The target is a DUF86 domain-containing protein from Cyanobacteriota.

Target sequence: MERDKQSILDIVDSIHLIFEYLQSTNWENFEQNTKDQDAVIRRLTIIGEATKRLSHEFRSRNPEIPWRKMAGLRDIIVHEYDDLKLDIIRQIIEVELPAVLQSLQPLLPPPPENQSND

Starting nanobody, numbered sequentially along the chain: EVQLVESGGGLVQPGGSLRLSCAASGFSGSAFYVSWVRQAPGKGLEWIGRILGGTSTAYNPSLKSLVTISRDNSKNTLYLQMNSLRAEDTATYYCATERYGPGRGSVLEYWGQGTTVTVSS

Folding the sequences together gives this model.
Amino acid sequence: MERDKQSILDIVDSIHLIFEYLQSTNWENFEQNTKDQDAVIRRLTIIGEATKRLSHEFRSRNPEIPWRKMAGLRDIIVHEYDDLKLDIIRQIIEVELPAVLQSLQPLLPPPPENQSND
Amino acid sequence: EVQLVESGGGLVQPGGSLRLSCAASGFSGSAFYVSWVRQAPGKGLEWIGRILGGTSTAYNPSLKSLVTISRDNSKNTLYLQMNSLRAEDTATYYCATERYGPGRGSVLEYWGQGTTVTVSS
């Protein structure tokens, strides 16, 4: 249970990092920048690995969340080349990840009442 | 650069209502969780609720019936509507971005300067 909560936080953090990466660029520049593309793919891998660490019980209690798709996000991309890869990445970022964030919100803890020493 | 600026605080009578604003810049507000929190004098921080996008909200259960968080996407501004205010609602109110990470849980990363609400006769 505590490990499952940490995995959810890792997923959310990685999604937010992807969005931060894209705030500094646009799709035209992203399509020309393999470094940015590799950073996004790395975050998708982290999301997939964190999803795989979730217990079966946890996933069973939340069947509306597309766990199988989330676990395979990198694998979908690795099998594609050229413009198809970029279209798939765009679909994941613009549609799938925002929907995942909305689905995960009920599972997130509140912020701590006393945030660290200063 | 992320910036959050709260406004709308002031003196209000018990039973009254007040809407606070949080003007945000430097991030895509629809893609990030933003929280409202408050701190009464001499007390710890109390989480009020959070919003993602325009409609995905979560609230502190003890405050849920008294507050509503919303967002105006055209202005990149978040709102906290508070109703039936009581003296114990006197506090400084902040909006802040939430960050999650390995081993840290939920952390408030970028803060506004706060806006003060005083509920008094």

Every structure and binding effect here comes from computation, not experiment.

Against the starting nanobody, serine 35 to leucine (CDR1) with arginine 99 to lysine (CDR3) likely loses heavily on binding. Ser35 only grazes target Pro111, while Arg99 forms a salt bridge with target Asp13. The mutant has no reliable pose. Lysine keeps the charge, so its shorter reach or leucine's bulk may be responsible.

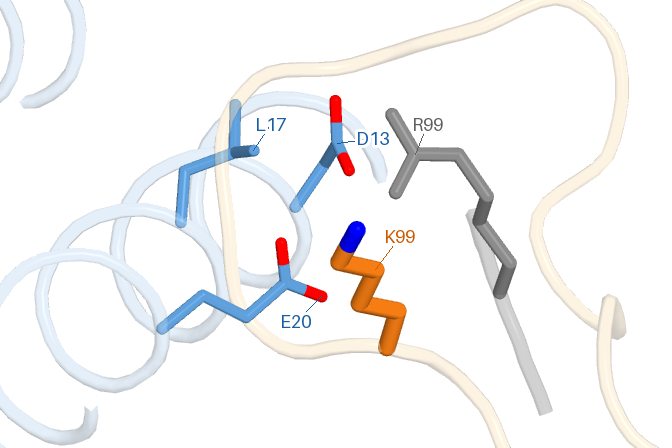
Arginine 99 to lysine near target Asp13, Leu17 and Glu20, with the old side chain gray, the new one orange and target residues blue. Each close-up shows one of several predicted models, with close polar atoms joined by dashes; the description keeps to bonds found in a majority of the models.

With glycine 101 to arginine, arginine 104 to serine, glycine 105 to proline and serine 106 to glycine, predicted recognition is far poorer than at the start. Of these CDR3 residues, only Gly101 makes a firm contact, a backbone hydrogen bond to target Gln6. The mutant cannot be placed confidently, perhaps because replacing glycines restricts the loop.

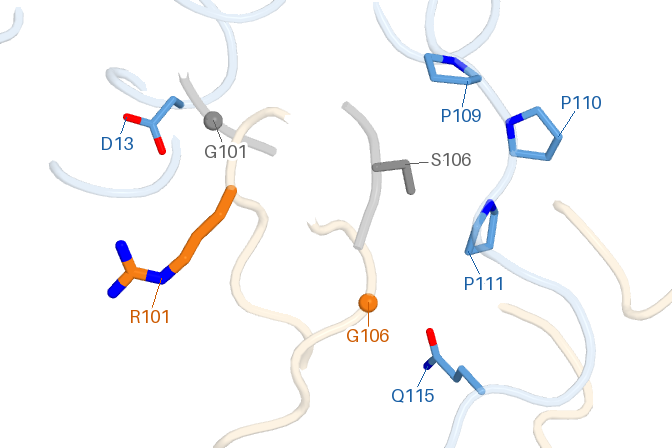
Glycine 101 to arginine and serine 106 to glycine, with target Asp13, Pro109 to Pro111 and Gln115.

The expected effect of tyrosine 33 to leucine with serine 106 to threonine is a large reduction in binding. Tyr33, in CDR1, lies against target Val12, His16, Leu101, Gln105 and Leu108, whereas Ser106 merely brushes the target's prolines. No clear pose emerges, and leucine may be unable to fill the ring's space.

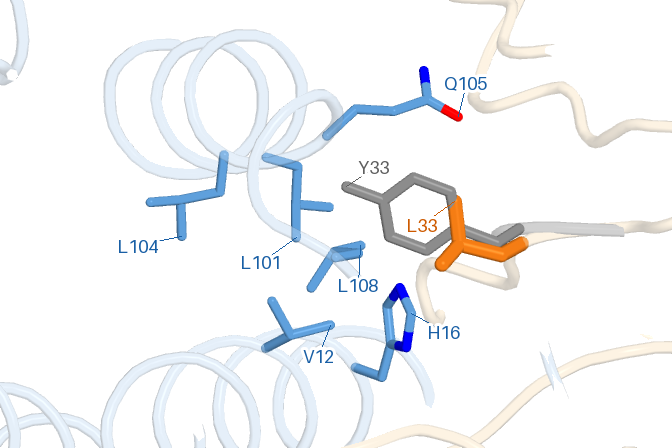
Tyrosine 33 to leucine, overlaid on the earlier pose beside target His16, Leu101 and Gln105.

Under leucine 52 to phenylalanine and serine 56 to tyrosine, both in CDR2, interaction is predicted to be strongly disfavoured. Leu52 rests on target Leu101 and Gln102, and Ser56 hydrogen bonds to target Gln105. Aromatic rings may crowd this helix, though there is no dependable pose to check.

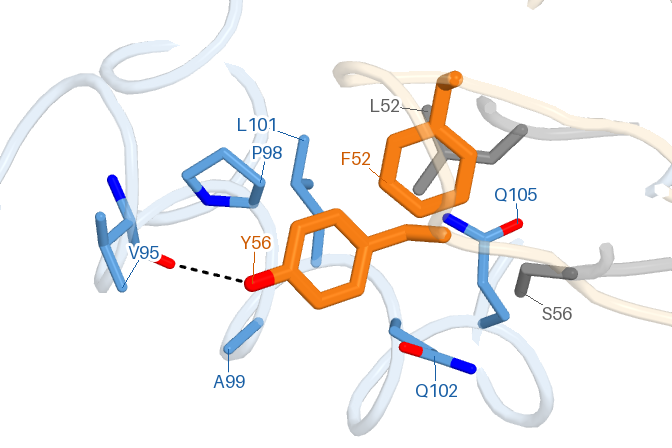
Leucine 52 to phenylalanine and serine 56 to tyrosine, with target Leu101, Gln102 and Gln105.

Against the start, alanine 31 to leucine (CDR1) with serine 56 to asparagine likely wins on binding. Leu31 keeps alanine's contact with target Phe19, offering more hydrophobic surface, but loses the backbone hydrogen bond to target His16. Asn56 still hydrogen bonds to target Gln105 and also reaches the backbone of target Gln102. Elsewhere, binder Tyr100 gains target His16, and binder Tyr33 leaves target Val12. Either mutation could explain the gain, and both carry forward in the current lead.

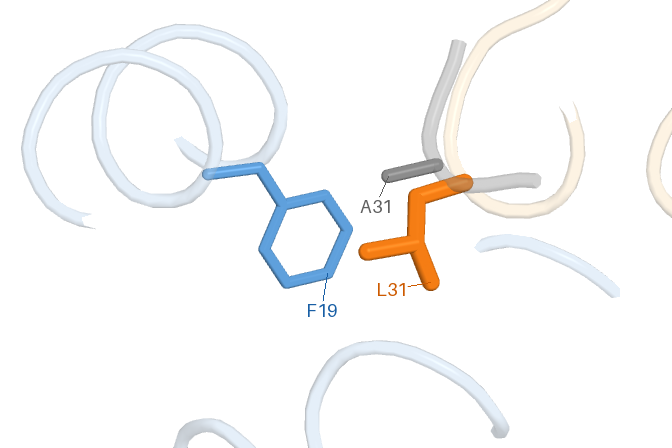
Alanine 31 to leucine beside target Phe19.

With phenylalanine 32 to threonine, arginine 50 to valine, arginine 104 to isoleucine and leucine 108 to histidine, modelled recognition is far poorer than in the current lead. Phe32 covers target His16, Phe19, Glu20 and Gln23, Arg50 hydrogen bonds to the target's Pro109 backbone, and binder Leu108 meets target Pro111 and Gln115. Arg104 has no lasting partner. Disturbing every CDR at once may be why no credible pose remains.

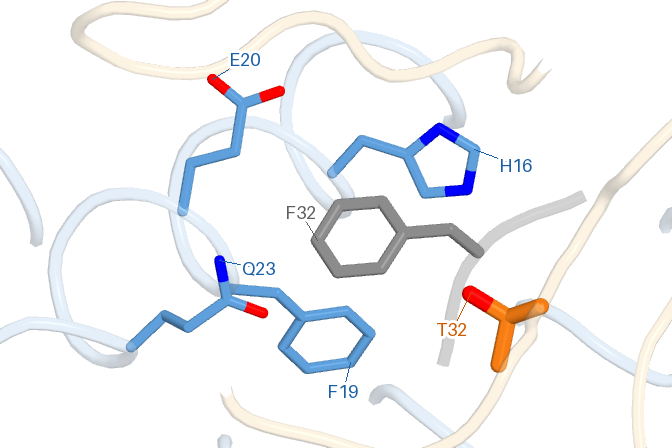
Phenylalanine 32 to threonine, overlaid near target His16, Phe19, Glu20 and Gln23.

The predicted effect of tyrosine 33 to phenylalanine, glycine 101 to threonine, proline 102 to arginine and serine 106 to alanine is an improvement in binding. Phe33 gives up tyrosine's hydrogen bonds but stays against target His16, Leu101, Gln105 and Leu108, suggesting the ring matters more than the hydroxyl. Where proline only skimmed target Gln6, Arg102 rests against it and forms a salt bridge with target Asp10, which may outweigh repulsion from nearby target Arg53. Thr101 and Ala106 make only light contact, and binder Arg99 loses a bridge to target Glu20. All four mutations enter the current lead.

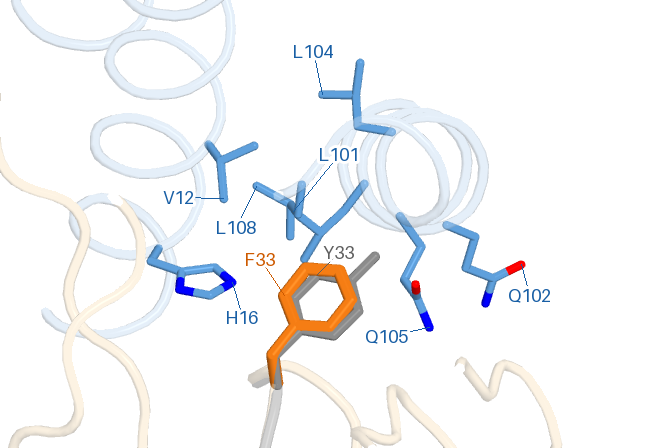
Tyrosine 33 to phenylalanine among target His16, Leu101, Gln105 and Leu108.

Under tyrosine 100 to phenylalanine and arginine 104 to serine, interaction is expected to be favoured. The CDR3 ring keeps target Leu9, Val12 and Leu108, trading polar Asp13 and His16 for Pro109, a setting that plausibly suits phenylalanine. Binder Arg99 regains salt bridges to target Asp13 and Glu20. Arg104 hardly reached target Pro112, and Ser104 has no stable contact. This mutant becomes the current lead.

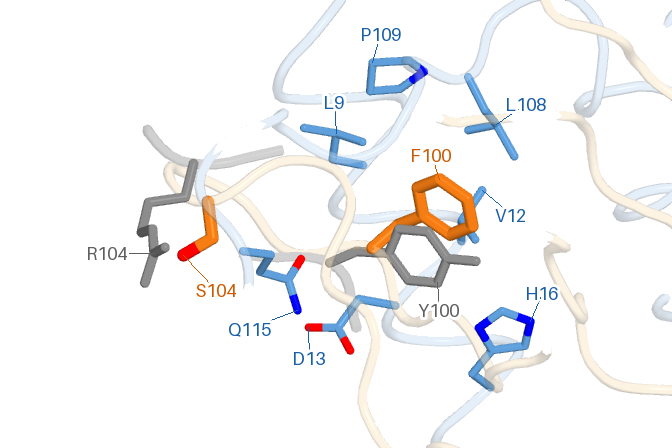
Tyrosine 100 to phenylalanine and arginine 104 to serine, with target Leu9, Val12, Leu108 and Pro109.

Against the current lead, combining phenylalanine 32 to tyrosine, asparagine 56 to histidine, phenylalanine 100 to histidine and valine 107 to serine likely loses badly on binding. The nanobody adopts a different pose, with Tyr32 and Ser107 lacking steady partners. His56 moves from target Gln102 and Gln105 to Pro98 and Ala99, and His100 abandons the hydrophobic patch for target His16, Phe19 and Gln23.

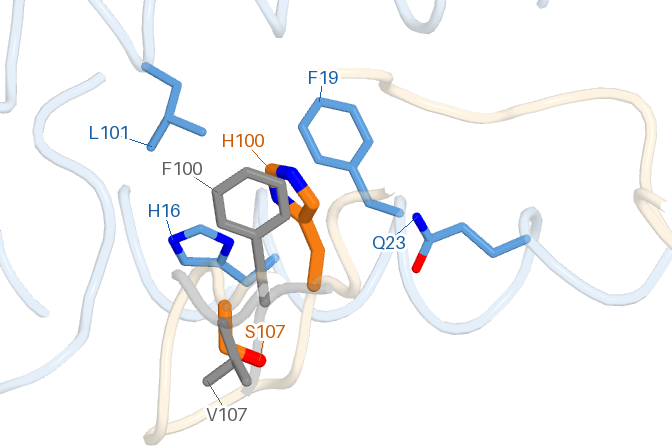
Phenylalanine 100 to histidine and valine 107 to serine, with the old binder overlaid, near target His16, Phe19 and Gln23.

With glutamate 98 to alanine and glycine 105 to methionine, computed recognition is far poorer than in the current lead. Both original CDR3 residues touch the target only lightly, around its Pro109, so contacts do not explain the drop or the lack of a convincing pose.

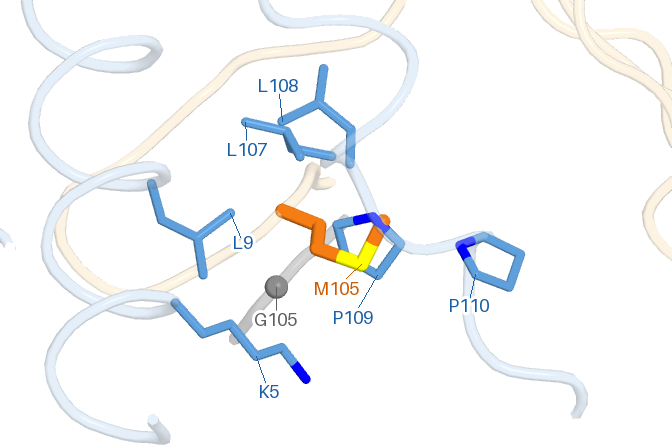
Glycine 105 to methionine, overlaid near target Leu9, Leu108 and Pro109.

The modelled effect of arginine 99 to tyrosine with arginine 102 to glutamine is a steep reduction in binding. The salt bridges to target Asp10, Asp13 and Glu20 vanish. Tyr99 finds no regular partner, Gln102 holds only target Gln6, and binder Gly103 loses its hydrogen bond to that residue. This acidic helix appears to want positive charge.

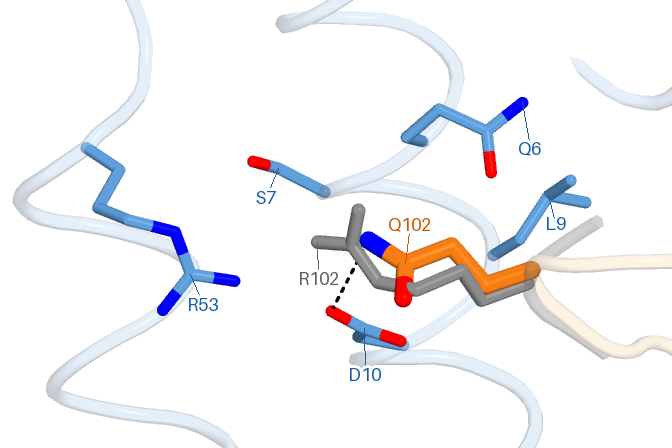
Arginine 102 to glutamine near target Gln6, Asp10 and Arg53.

Under phenylalanine 27 to histidine (CDR1) and leucine 108 to serine (CDR3), interaction is predicted to be sharply disfavoured. Phe27 just grazes target Gln23, but binder Leu108 sits against target Pro111 and Gln115. Small, polar serine probably cannot supply that packing, although the mutant's pose is uncertain and Phe27 could support its own loop.

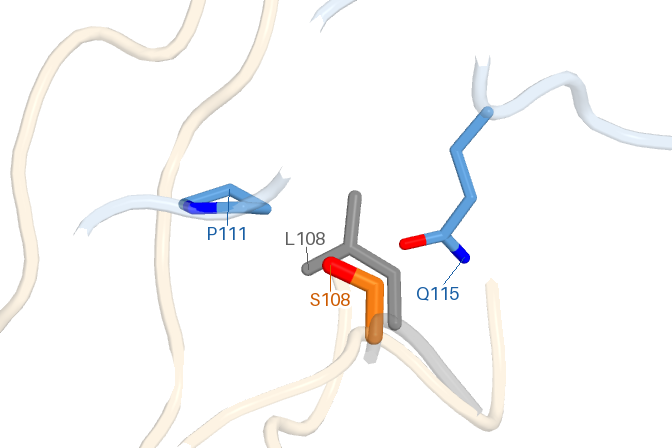
Leucine 108 to serine, overlaid beside target Pro111 and Gln115.

Against the current lead, leucine 31 to isoleucine with phenylalanine 100 to histidine likely loses on binding by a wide margin. Ile31 keeps target Phe19 and swaps Pro98 for Leu22. His100 again leaves the target's Leu9 patch for His16, Phe19 and Gln23. Seeing this move alongside different mutations suggests histidine is too polar for the patch.

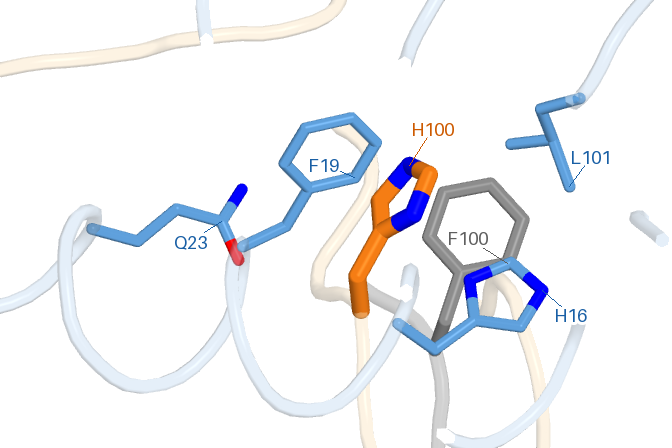
Phenylalanine 100 to histidine, with the old binder overlaid, near target His16, Phe19 and Gln23.

With leucine 31, phenylalanine 33 and arginine 50 each changed to methionine, plus threonine 57 to tyrosine, predicted recognition is much poorer than in the current lead. The pose shifts: Met31 disengages, Met33 contacts only target His16 and Phe19, and Met50 cannot make arginine's hydrogen bond to target Pro109. New contacts, including a backbone hydrogen bond from Tyr57 to target Gln102, apparently do not compensate.

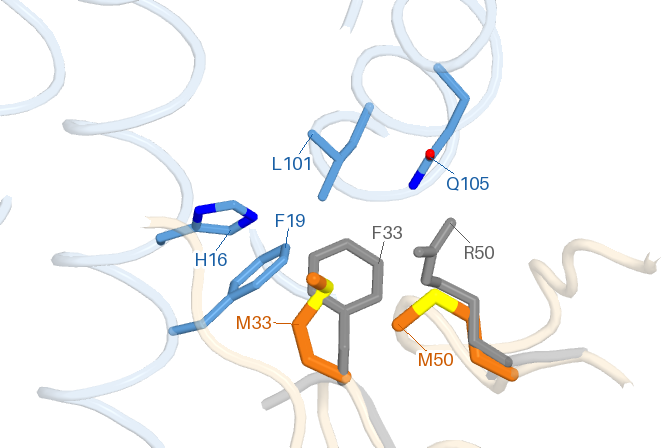
Phenylalanine 33 and arginine 50 to methionine, with the old binder overlaid, near target His16, Phe19 and Gln105.

The expected effect of phenylalanine 33 to threonine, leucine 52 to isoleucine, glycine 103 to methionine and leucine 108 to serine is a major reduction in binding. In the current lead, Phe33 and Leu52 share target Leu101, Gly103 hydrogen bonds to target Gln6, and binder Leu108 covers target Pro111. Lost hydrophobic packing is a plausible cause, but no trustworthy pose confirms it.

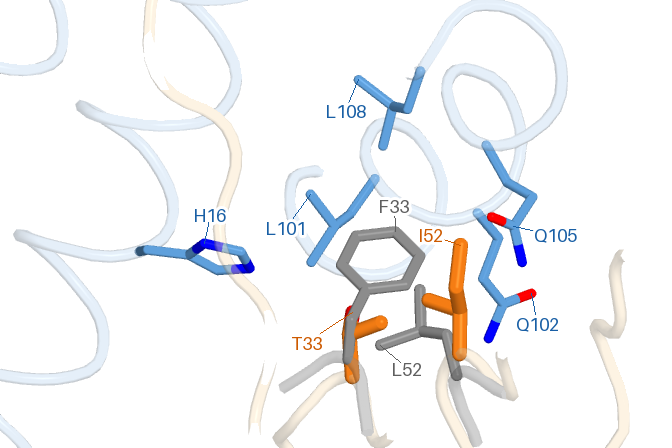
Phenylalanine 33 to threonine and leucine 52 to isoleucine, overlaid near target His16, Leu101 and Gln102.

Under phenylalanine 100 to valine and arginine 102 to asparagine, interaction is computed to be heavily disfavoured, with no settled pose. Valine may be too small to span target Leu9, Val12, Leu108 and Pro109, and neutral asparagine cannot form the salt bridge to target Asp10.

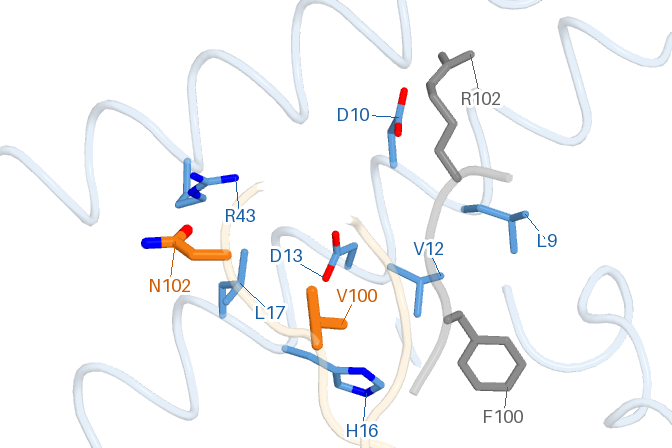
Phenylalanine 100 to valine and arginine 102 to asparagine, overlaid near target Leu9, Asp10 and Val12.

The best design carries Leu31, Phe33, Asn56, Phe100, Thr101, Arg102, Ser104 and Ala106. It is predicted to bind far better than the start, with moderate confidence in the modelled interface.

Final sequence: EVQLVESGGGLVQPGGSLRLSCAASGFSGSLFFVSWVRQAPGKGLEWIGRILGGTNTAYNPSLKSLVTISRDNSKNTLYLQMNSLRAEDTATYYCATERFTRGSGAVLEYWGQGTTVTVSS

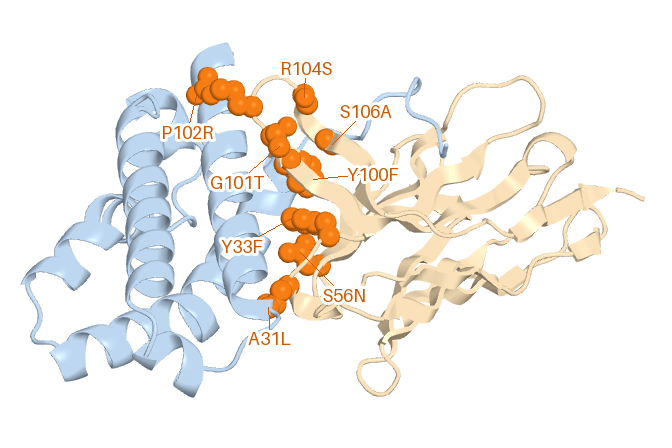
The final complex, with the target pale blue, the binder pale orange and side chains that differ from the start as orange spheres.

For this target, the predictions favour aromatic packing flanked by positive charge. Binder Phe32 covers target His16 and Phe19, Phe33 lies on target Leu101 and Gln105, and Phe100 occupies the patch around target Leu9 and Val12. Binder Arg99 and Arg102 pair with target Asp10, Asp13 and Glu20. Leucines at binder positions 31, 52 and 108 add packing, while Arg50 and Asn56 hydrogen bond to the target's backbone.

Because mutations always came in groups, each residue's role is an inference. Still, the predictions argue against non-aromatic residues at binder position 33, histidine or valine at 100, polar residues at 108, added rings at 52 and 56, and giving up the arginines at 50, 99 and 102.